Student: The target is the KRR1 small subunit processome component-like protein from Maleae: MLLKVKNTFTKSTSNHFKNISKHASNLQENNLAIKLLNARQYEIIKIGYEDDGLIAKFGIDERECDERKELLLGPDDIYIKPLEELTGCFVIVNWNTDTVIATGLFEGLKLVRMIVEECIVCKIPAVDIINKIRTRGAGALLW

The starting binder is a nanobody: DVQLQASGGGSVQAGGSLRLSCVASQNISYFSVLGWYRQVPGSQRERVALIGSLATDYAGSVEGRFTISRDNAKNSIYLQMNNLKPEDSAVYYCRAIREGDYWGQGTQVTVSS

The predicted pose of the binder on its target:
Amino acid sequence: MLLKVKNTFTKSTSNHFKNISKHASNLQENNLAIKLLNARQYEIIKIGYEDDGLIAKFGIDERECDERKELLLGPDDIYIKPLEELTGCFVIVNWNTDTVIATGLFEGLKLVRMIVEECIVCKIPAVDIINKIRTRGAGALLW
Amino acid sequence: DVQLQASGGGSVQAGGSLRLSCVASQNISYFSVLGWYRQVPGSQRERVALIGSLATDYAGSVEGRFTISRDNAKNSIYLQMNNLKPEDSAVYYCRAIREGDYWGQGTQVTVSS
């Protein structure tokens, strides 16, 4: 457990997953589509003060960490399922370690990071960000 | 590689106003958060104002006096600083964050009493 977490998640997760991407030949186009749909990557987002998480990185008072995590999760964690539905990712929020762990396709993982970062850093409920993306589509991703 | 160019600093009397600008060499819509920080010699950089897609967040010491804004068409963010005080004197840095962490070169603001 510790070796998996340290090795996979303490280095640049993006660089690791870039190296895994491969494509089958064009003669196996249906096979390639299946491989791309099954390709999964991991994203770890440290929220809290420790290990240069978002709270520390952006100079936010560490006392605000719990309040901002609640904006991400919502009452009874109800924002997690909308987040997963929007991004196509599986998402776990570890309250005790102040981390978000997500697995999915590269584009979905980018959305998870953007939503978590704006929610935590700009103190806005995740559902509001999710709804803006649903309303604006790809335009919300470009800003 | 992203380059950020800060400008608009200068000297002003207490109670005055200044507007800082920061221009990015690439499309700023790629960044999830942009913002302004400031630093007085001998201290760490401190958060002044941050801007995301829907919201802004301000340090308590500047709330109500400073306004951050962005113009995606001009690849720029701005900091409107009103009712300036001598304690606002600092080098102001713009910052852009996504996978990388990019800083401008800074612009000096000096507020005299």
């Amino acid at each position: 457990m510790l070796l998996k977490v340290k090795n996979t998640f303490t280095k640049s997760t993006s660089n690791h997953f870039k190296n895994i991407s491969k494509h089958a030949s064009n003669l196996q186009e249906n096979n390639l589509a299946i491989k791309l749909l099954n390709a999964r990557q991991y994203e770890i987002i440290k929220i809290g003060y420790e290990d240069d998480g978002l709270i520390a990185k952006f100079g936010i008072d560490e006392r605000e960490c719990d309040e901002r995590k609640e904006l991400l999760l919502g009452p009874d964690d109800i924002y997690i399922k909308p987040l997963e539905e929007l991004t196509g990712c599986f998402v776990i929020v570890n309250w005790n370690t102040d981390t978000v762990i997500a697995t999915g396709l590269f584009e979905g993982l980018k959305l998870v990071r953007m939503i978590v970062e704006e929610c935590i850093v700009c103190k806005i409920p995740a559902v509001d960000i999710i709804n803006k993306i649903r309303t604006r589509g790809a335009g919300a991703l470009l800003w | 590689d992203v380059q950020l160019q800060a400008s608009g600093g200068g000297s002003v009397q207490a109670g005055g106003s200044l507007r800082l600008s920061c221009v990015a060499s690439q499309n700023i819509s790629y960044f999830s958060v942009l913002g302004w920080y400031r630093q007085v010699p001998g201290s760490q950089r401190e958060r002044v104002a941050l801007i995301g897609s829907l919201a802004t967040d301000y340090a308590g010491s500047v709330e109500g006096r400073f306004t951050i804004s962005r113009d995606n068409a001009k690849n720029s963010i701005y900091l409107q600083m009103n009712n300036l005080k001598p304690e606002d004197s600092a080098v102001y840095y713009c910052r852009a964050i996504r996978e990388g962490d990019y800083w401008g070169q800074g612009t000096q603001v000096t507020v005299s009493s």

How does it sit?

Tutor: The structures and outcomes here are all computed, not measured. With each chain numbered sequentially, binder Val33, Leu50 and Ile97 gather around target Phe58. In CDR2, the backbones of Ser53 and Leu54 hydrogen-bond to target Glu118, and Asp57 forms a salt bridge with target Arg68. Each step edits the parent sequence, the best binder so far.

Student: Does Ser53Leu weaken binding?

Tutor: No, it is predicted to strengthen it greatly, and joins the parent sequence. Leucine gives up serine's side-chain bond to target Glu118 and backbone bond to target Lys132, but keeps the backbone bond to Glu118. It and binder Leu54 now meet target Leu141, so added hydrophobic contact may outweigh the losses.

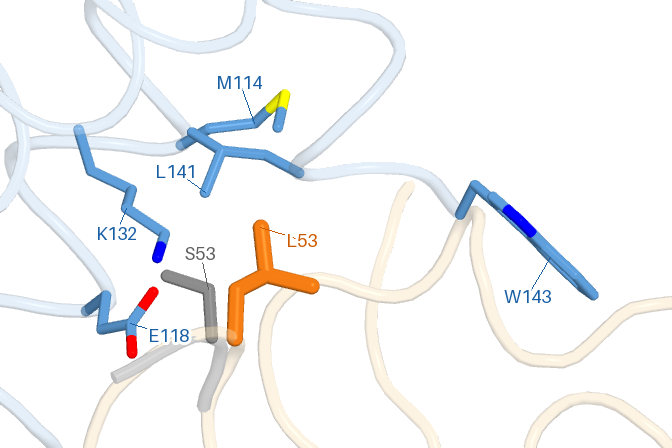
Ser53Leu, old side chain gray and new orange, with target Glu118, Lys132 and Leu141 in blue. Each close-up shows one of several predicted models, with close polar atoms joined by dashes; the text goes by what most predictions agree on, which may be fewer bonds.

Student: How should Leu53Ile compare with the parent sequence?

Tutor: Likely comparable, so leucine stays. The similarly hydrophobic isoleucine keeps the contacts with target Glu118 and Leu141, and reaches target Trp143 without evident benefit.

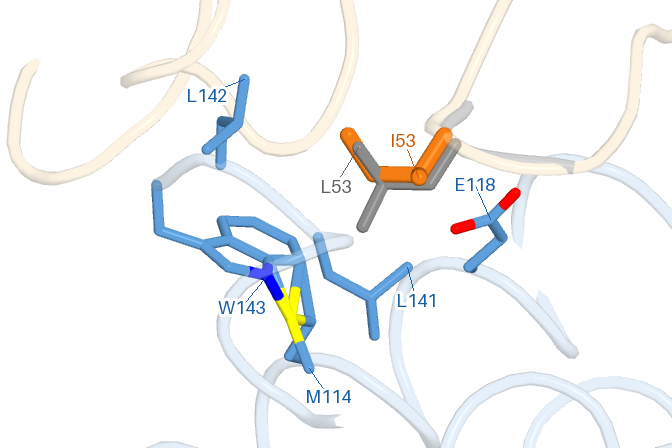
Leu53Ile with target Glu118, Leu141 and Trp143.

Student: Stronger or weaker with Gly52Leu+Leu53Asn?

Tutor: Much weaker, as modelled. Where glycine only grazes the surface, Leu52 presses against target Glu118, Val121 and Cys122, while Asn53 adds a hydrogen bond to target Trp143. But binder Tyr37 loses its hold on target Phe58. Bulk at 52 may nudge the binder aside, though either edit could be responsible.

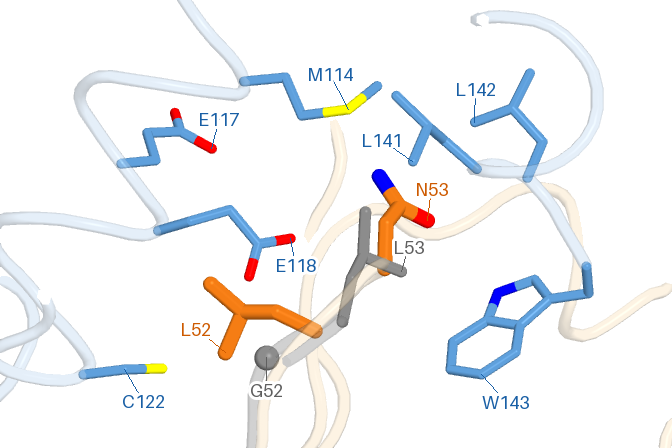
Gly52Leu+Leu53Asn with target Glu118, Cys122 and Trp143.

Student: Is Ile51Pro+Leu53Tyr predicted to be the better binder?

Tutor: No, predicted far worse. The binder cannot be placed reliably, leaving no contacts to interpret. Proline might distort the strand entering CDR2.

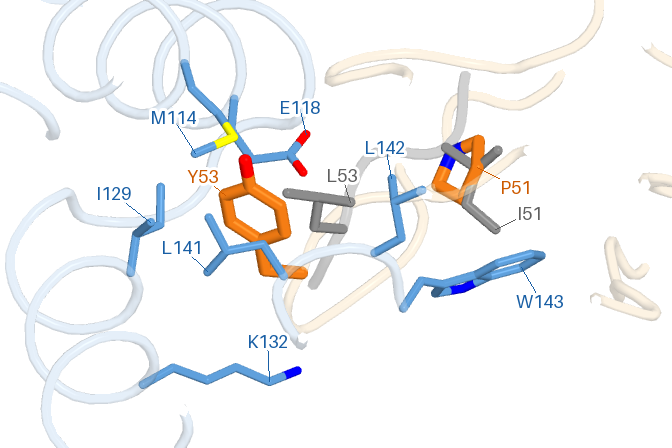
Ile51Pro+Leu53Tyr with target Glu118, Leu141 and Trp143.

Student: Up, down or flat: binding after Ala55Pro+Asp57Tyr?

Tutor: Sharply down in the prediction, and the binder sits differently. Proline, lacking an amide hydrogen, loses alanine's backbone bond to target Glu118. Tyrosine loses the salt bridge to target Arg68 and rests against target Ile124. Either loss could matter.

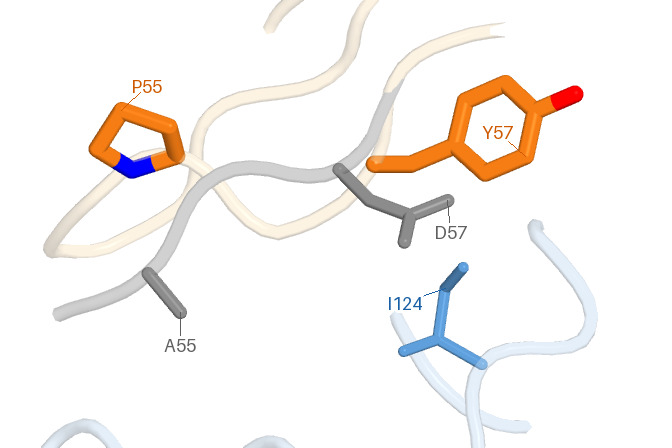
Ala55Pro+Asp57Tyr with target Ile124, the old binder laid onto the new pose.

Student: If the binder carried Ser29Asp, would binding get stronger?

Tutor: No, it is expected to stay about the same, so serine remains. Either residue at this CDR1 position leans on target Trp143, and the added charge finds no partner.

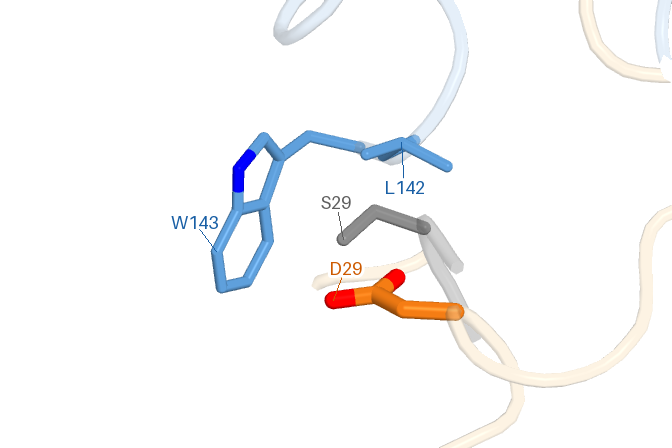
Ser29Asp with target Leu142 and Trp143.

Student: Does Ser32Ile+Leu50Gly weaken binding?

Tutor: Yes, a large drop is predicted, with no dependable placement. Isoleucine cannot make serine's hydrogen bond to target Glu117, and glycine has no side chain to cover target Phe58, so both edits are plausible causes.

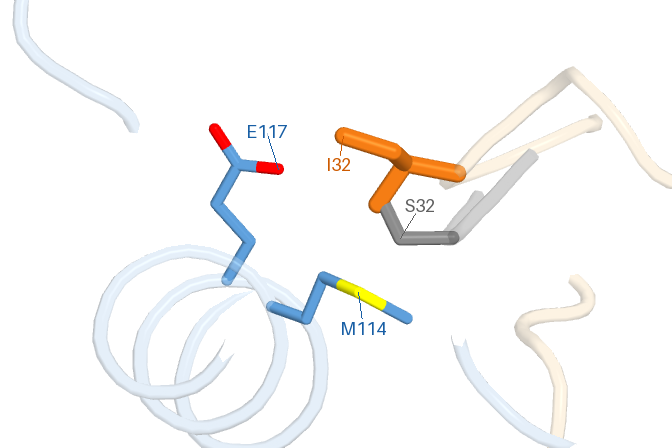
Ser32Ile with target Met114 and Glu117.

Student: What is expected of Ser32Asn+Ala55Gly against the parent sequence?

Tutor: Likely improved binding, and both edits carry forward. Asn32 loses serine's hydrogen bond to target Glu117. Gly55 keeps the backbone bond to target Glu118 but leaves target Ile124. Those local changes don't explain the gain, though a new salt bridge from binder framework Arg47 to target Glu64 may contribute.

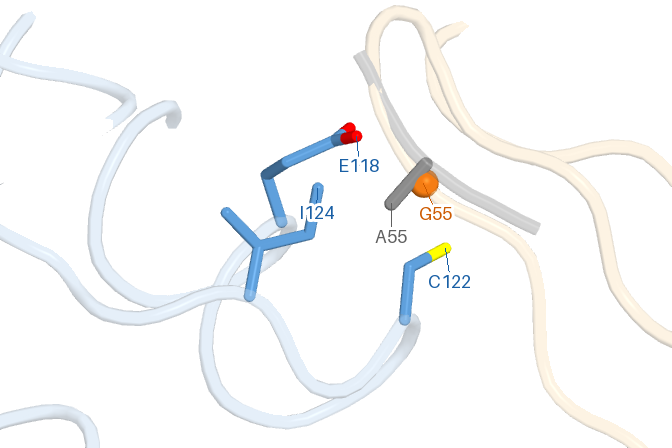
Ala55Gly with target Glu118, Cys122 and Ile124.

Student: Which word suits Leu53His+Ile97Phe: stronger or weaker?

Tutor: Stronger, by prediction, and both enter the parent sequence. His53 trades target Leu141 for target Trp143, which its polar ring both touches and hydrogen-bonds. In CDR3, the larger Phe97 spans target Lys57 as well as Phe58. Binder Asn32 also gains hydrogen bonds to the target's Glu117 and Met114 backbone. Neither edit can take sole credit.

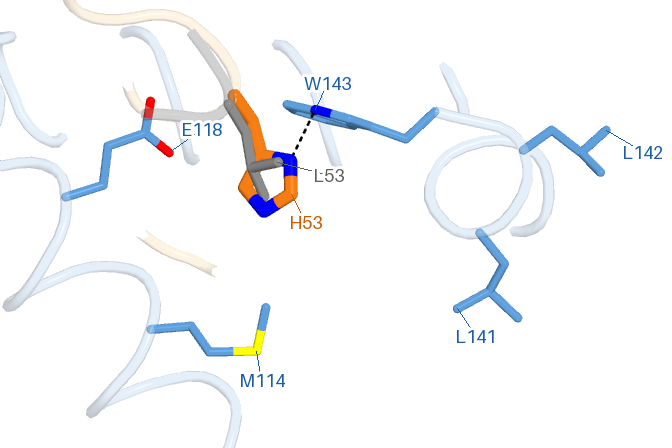
Leu53His with target Met114, Leu141 and Trp143.

Student: Is Val33Gln+Phe97Trp predicted to bind better?

Tutor: No, predicted worse. Both residues still touch target Phe58, and Trp97 adds a hydrogen bond to target Glu117. However, binder Asn32 lets go of target Met114, and binder Thr56 loses its backbone pairing with target Cys122. The larger side chains may displace their neighbours.

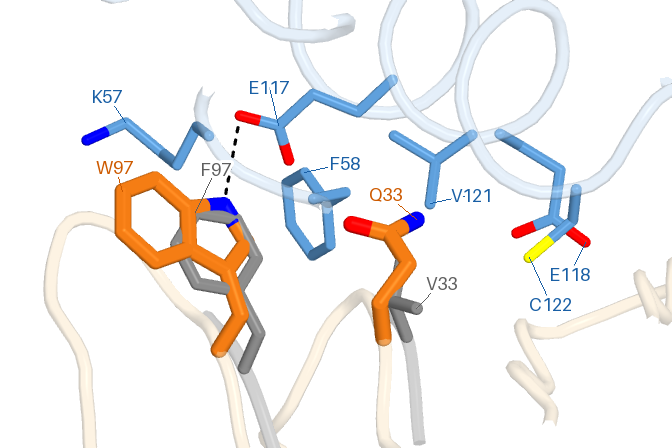
Val33Gln+Phe97Trp with target Phe58, Glu117 and Cys122.

Student: Is binding up, down or flat after Phe97Val+Arg98Gly?

Tutor: Flat, as computed, so the parent sequence stands. Valine keeps target Phe58 but falls short of target Lys57, while glycine removes a positive charge near target Lys110. Lost contact and relieved repulsion may cancel.

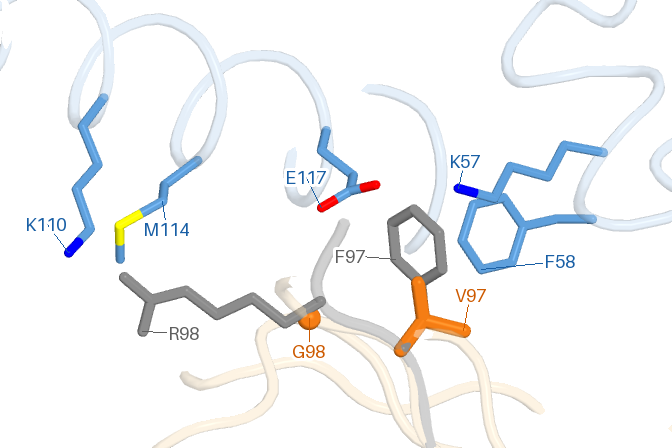
Phe97Val+Arg98Gly with target Lys57, Phe58 and Lys110.

Student: With Gly55Gln, would binding get stronger?

Tutor: No, it is predicted to weaken greatly. Glutamine adds contact with target Cys122 and Ile124, but binder Thr56 loses its backbone bond to that cysteine. This turn probably needs a small residue to lie close to the target.

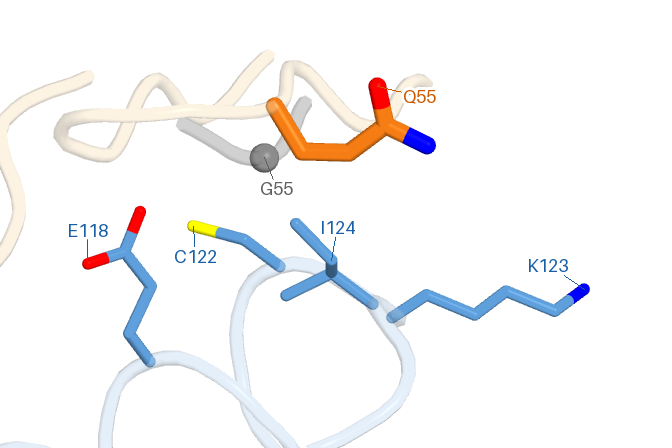
Gly55Gln with target Glu118, Cys122 and Ile124.

Student: Does His53Gln+Asp57Asn weaken binding?

Tutor: Yes, severely in the prediction. Gln53 keeps the backbone bond to target Glu118 but loses target Trp143. Asn57 has aspartate's shape without its charge, forfeiting the salt bridge to target Arg68. The two effects cannot be separated.

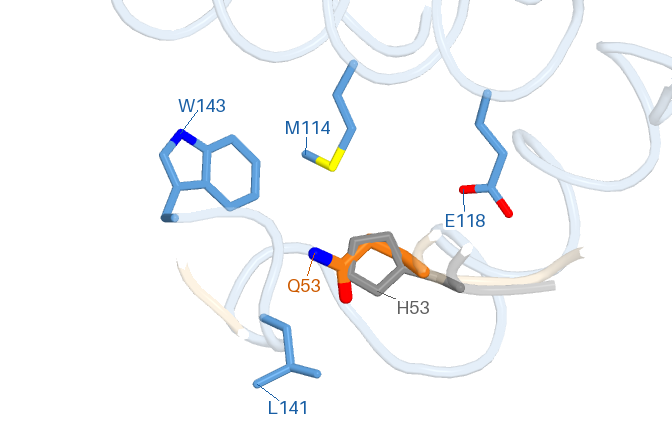
His53Gln with target Glu118 and Trp143.

Student: How should Gly52Thr+Asp57Leu fare against the parent sequence?

Tutor: Binding is likely much impaired, and no trustworthy arrangement emerges. Threonine may crowd the space beside target Glu118 and Cys122, and leucine cannot pair with target Arg68, but these explanations are conjecture.

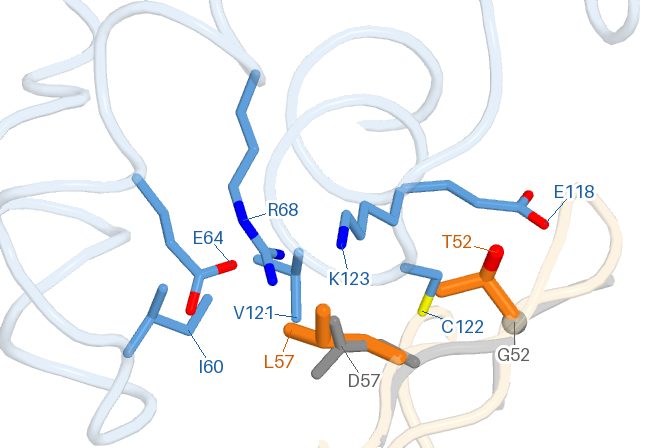
Gly52Thr+Asp57Leu laid onto the earlier design's pose, with target Arg68, Glu118 and Cys122.

Student: Stronger or weaker with His53Val?

Tutor: Weaker, as modelled. Valine still touches target Trp143 but cannot hydrogen-bond to it, and binder Asn32 loses its bond to the target's Met114 backbone. That suggests histidine offers more than bulk.

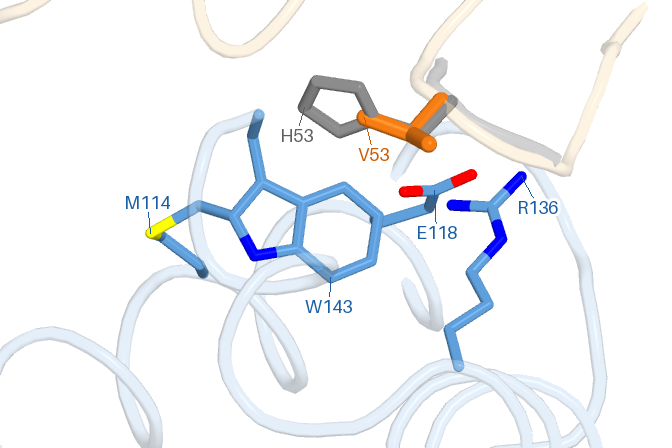
His53Val with target Met114, Glu118 and Trp143.

Student: Which design comes out best overall?

Tutor: The one carrying Ser32Asn+Ser53His+Ala55Gly+Ile97Phe. It has a confidently modelled interface and is predicted to bind far better than the start: DVQLQASGGGSVQAGGSLRLSCVASQNISYFNVLGWYRQVPGSQRERVALIGHLGTDYAGSVEGRFTISRDNAKNSIYLQMNNLKPEDSAVYYCRAFREGDYWGQGTQVTVSS

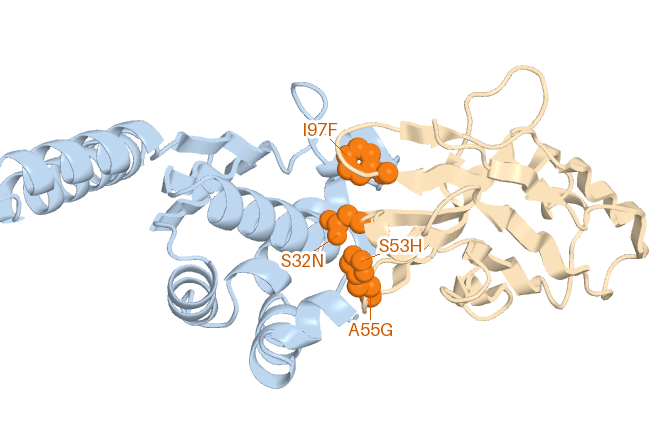
The final complex, target pale blue and binder pale orange, with side chains that differ from the start as orange spheres.

Student: What does this target want from a binder?

Tutor: The predictions favor hydrophobic side chains at binder 33, 50 and 97 around target Phe58, with binder Tyr37, Arg47 and Arg95 hydrogen-bonding to the nearby target backbone. They also favor a CDR2 whose backbone lies close against target Glu118 and Cys122. That appears to call for small residues at 52 and 55, with Leu54 settling onto target Ile124 and Ile129.

At binder 53, leucine or isoleucine reaching target Leu141 does well, and the best design uses histidine to engage target Trp143. It also places polar Asn32 by target Met114 and Glu117, and acidic Asp57 opposite target Arg68.

The clearest thing to avoid is bulk at binder 55. On the less certain evidence of paired edits, the predictions also disfavor enlarging the binder's Gly52, putting proline in CDR2, stripping Leu50 of its side chain and removing Asp57's charge.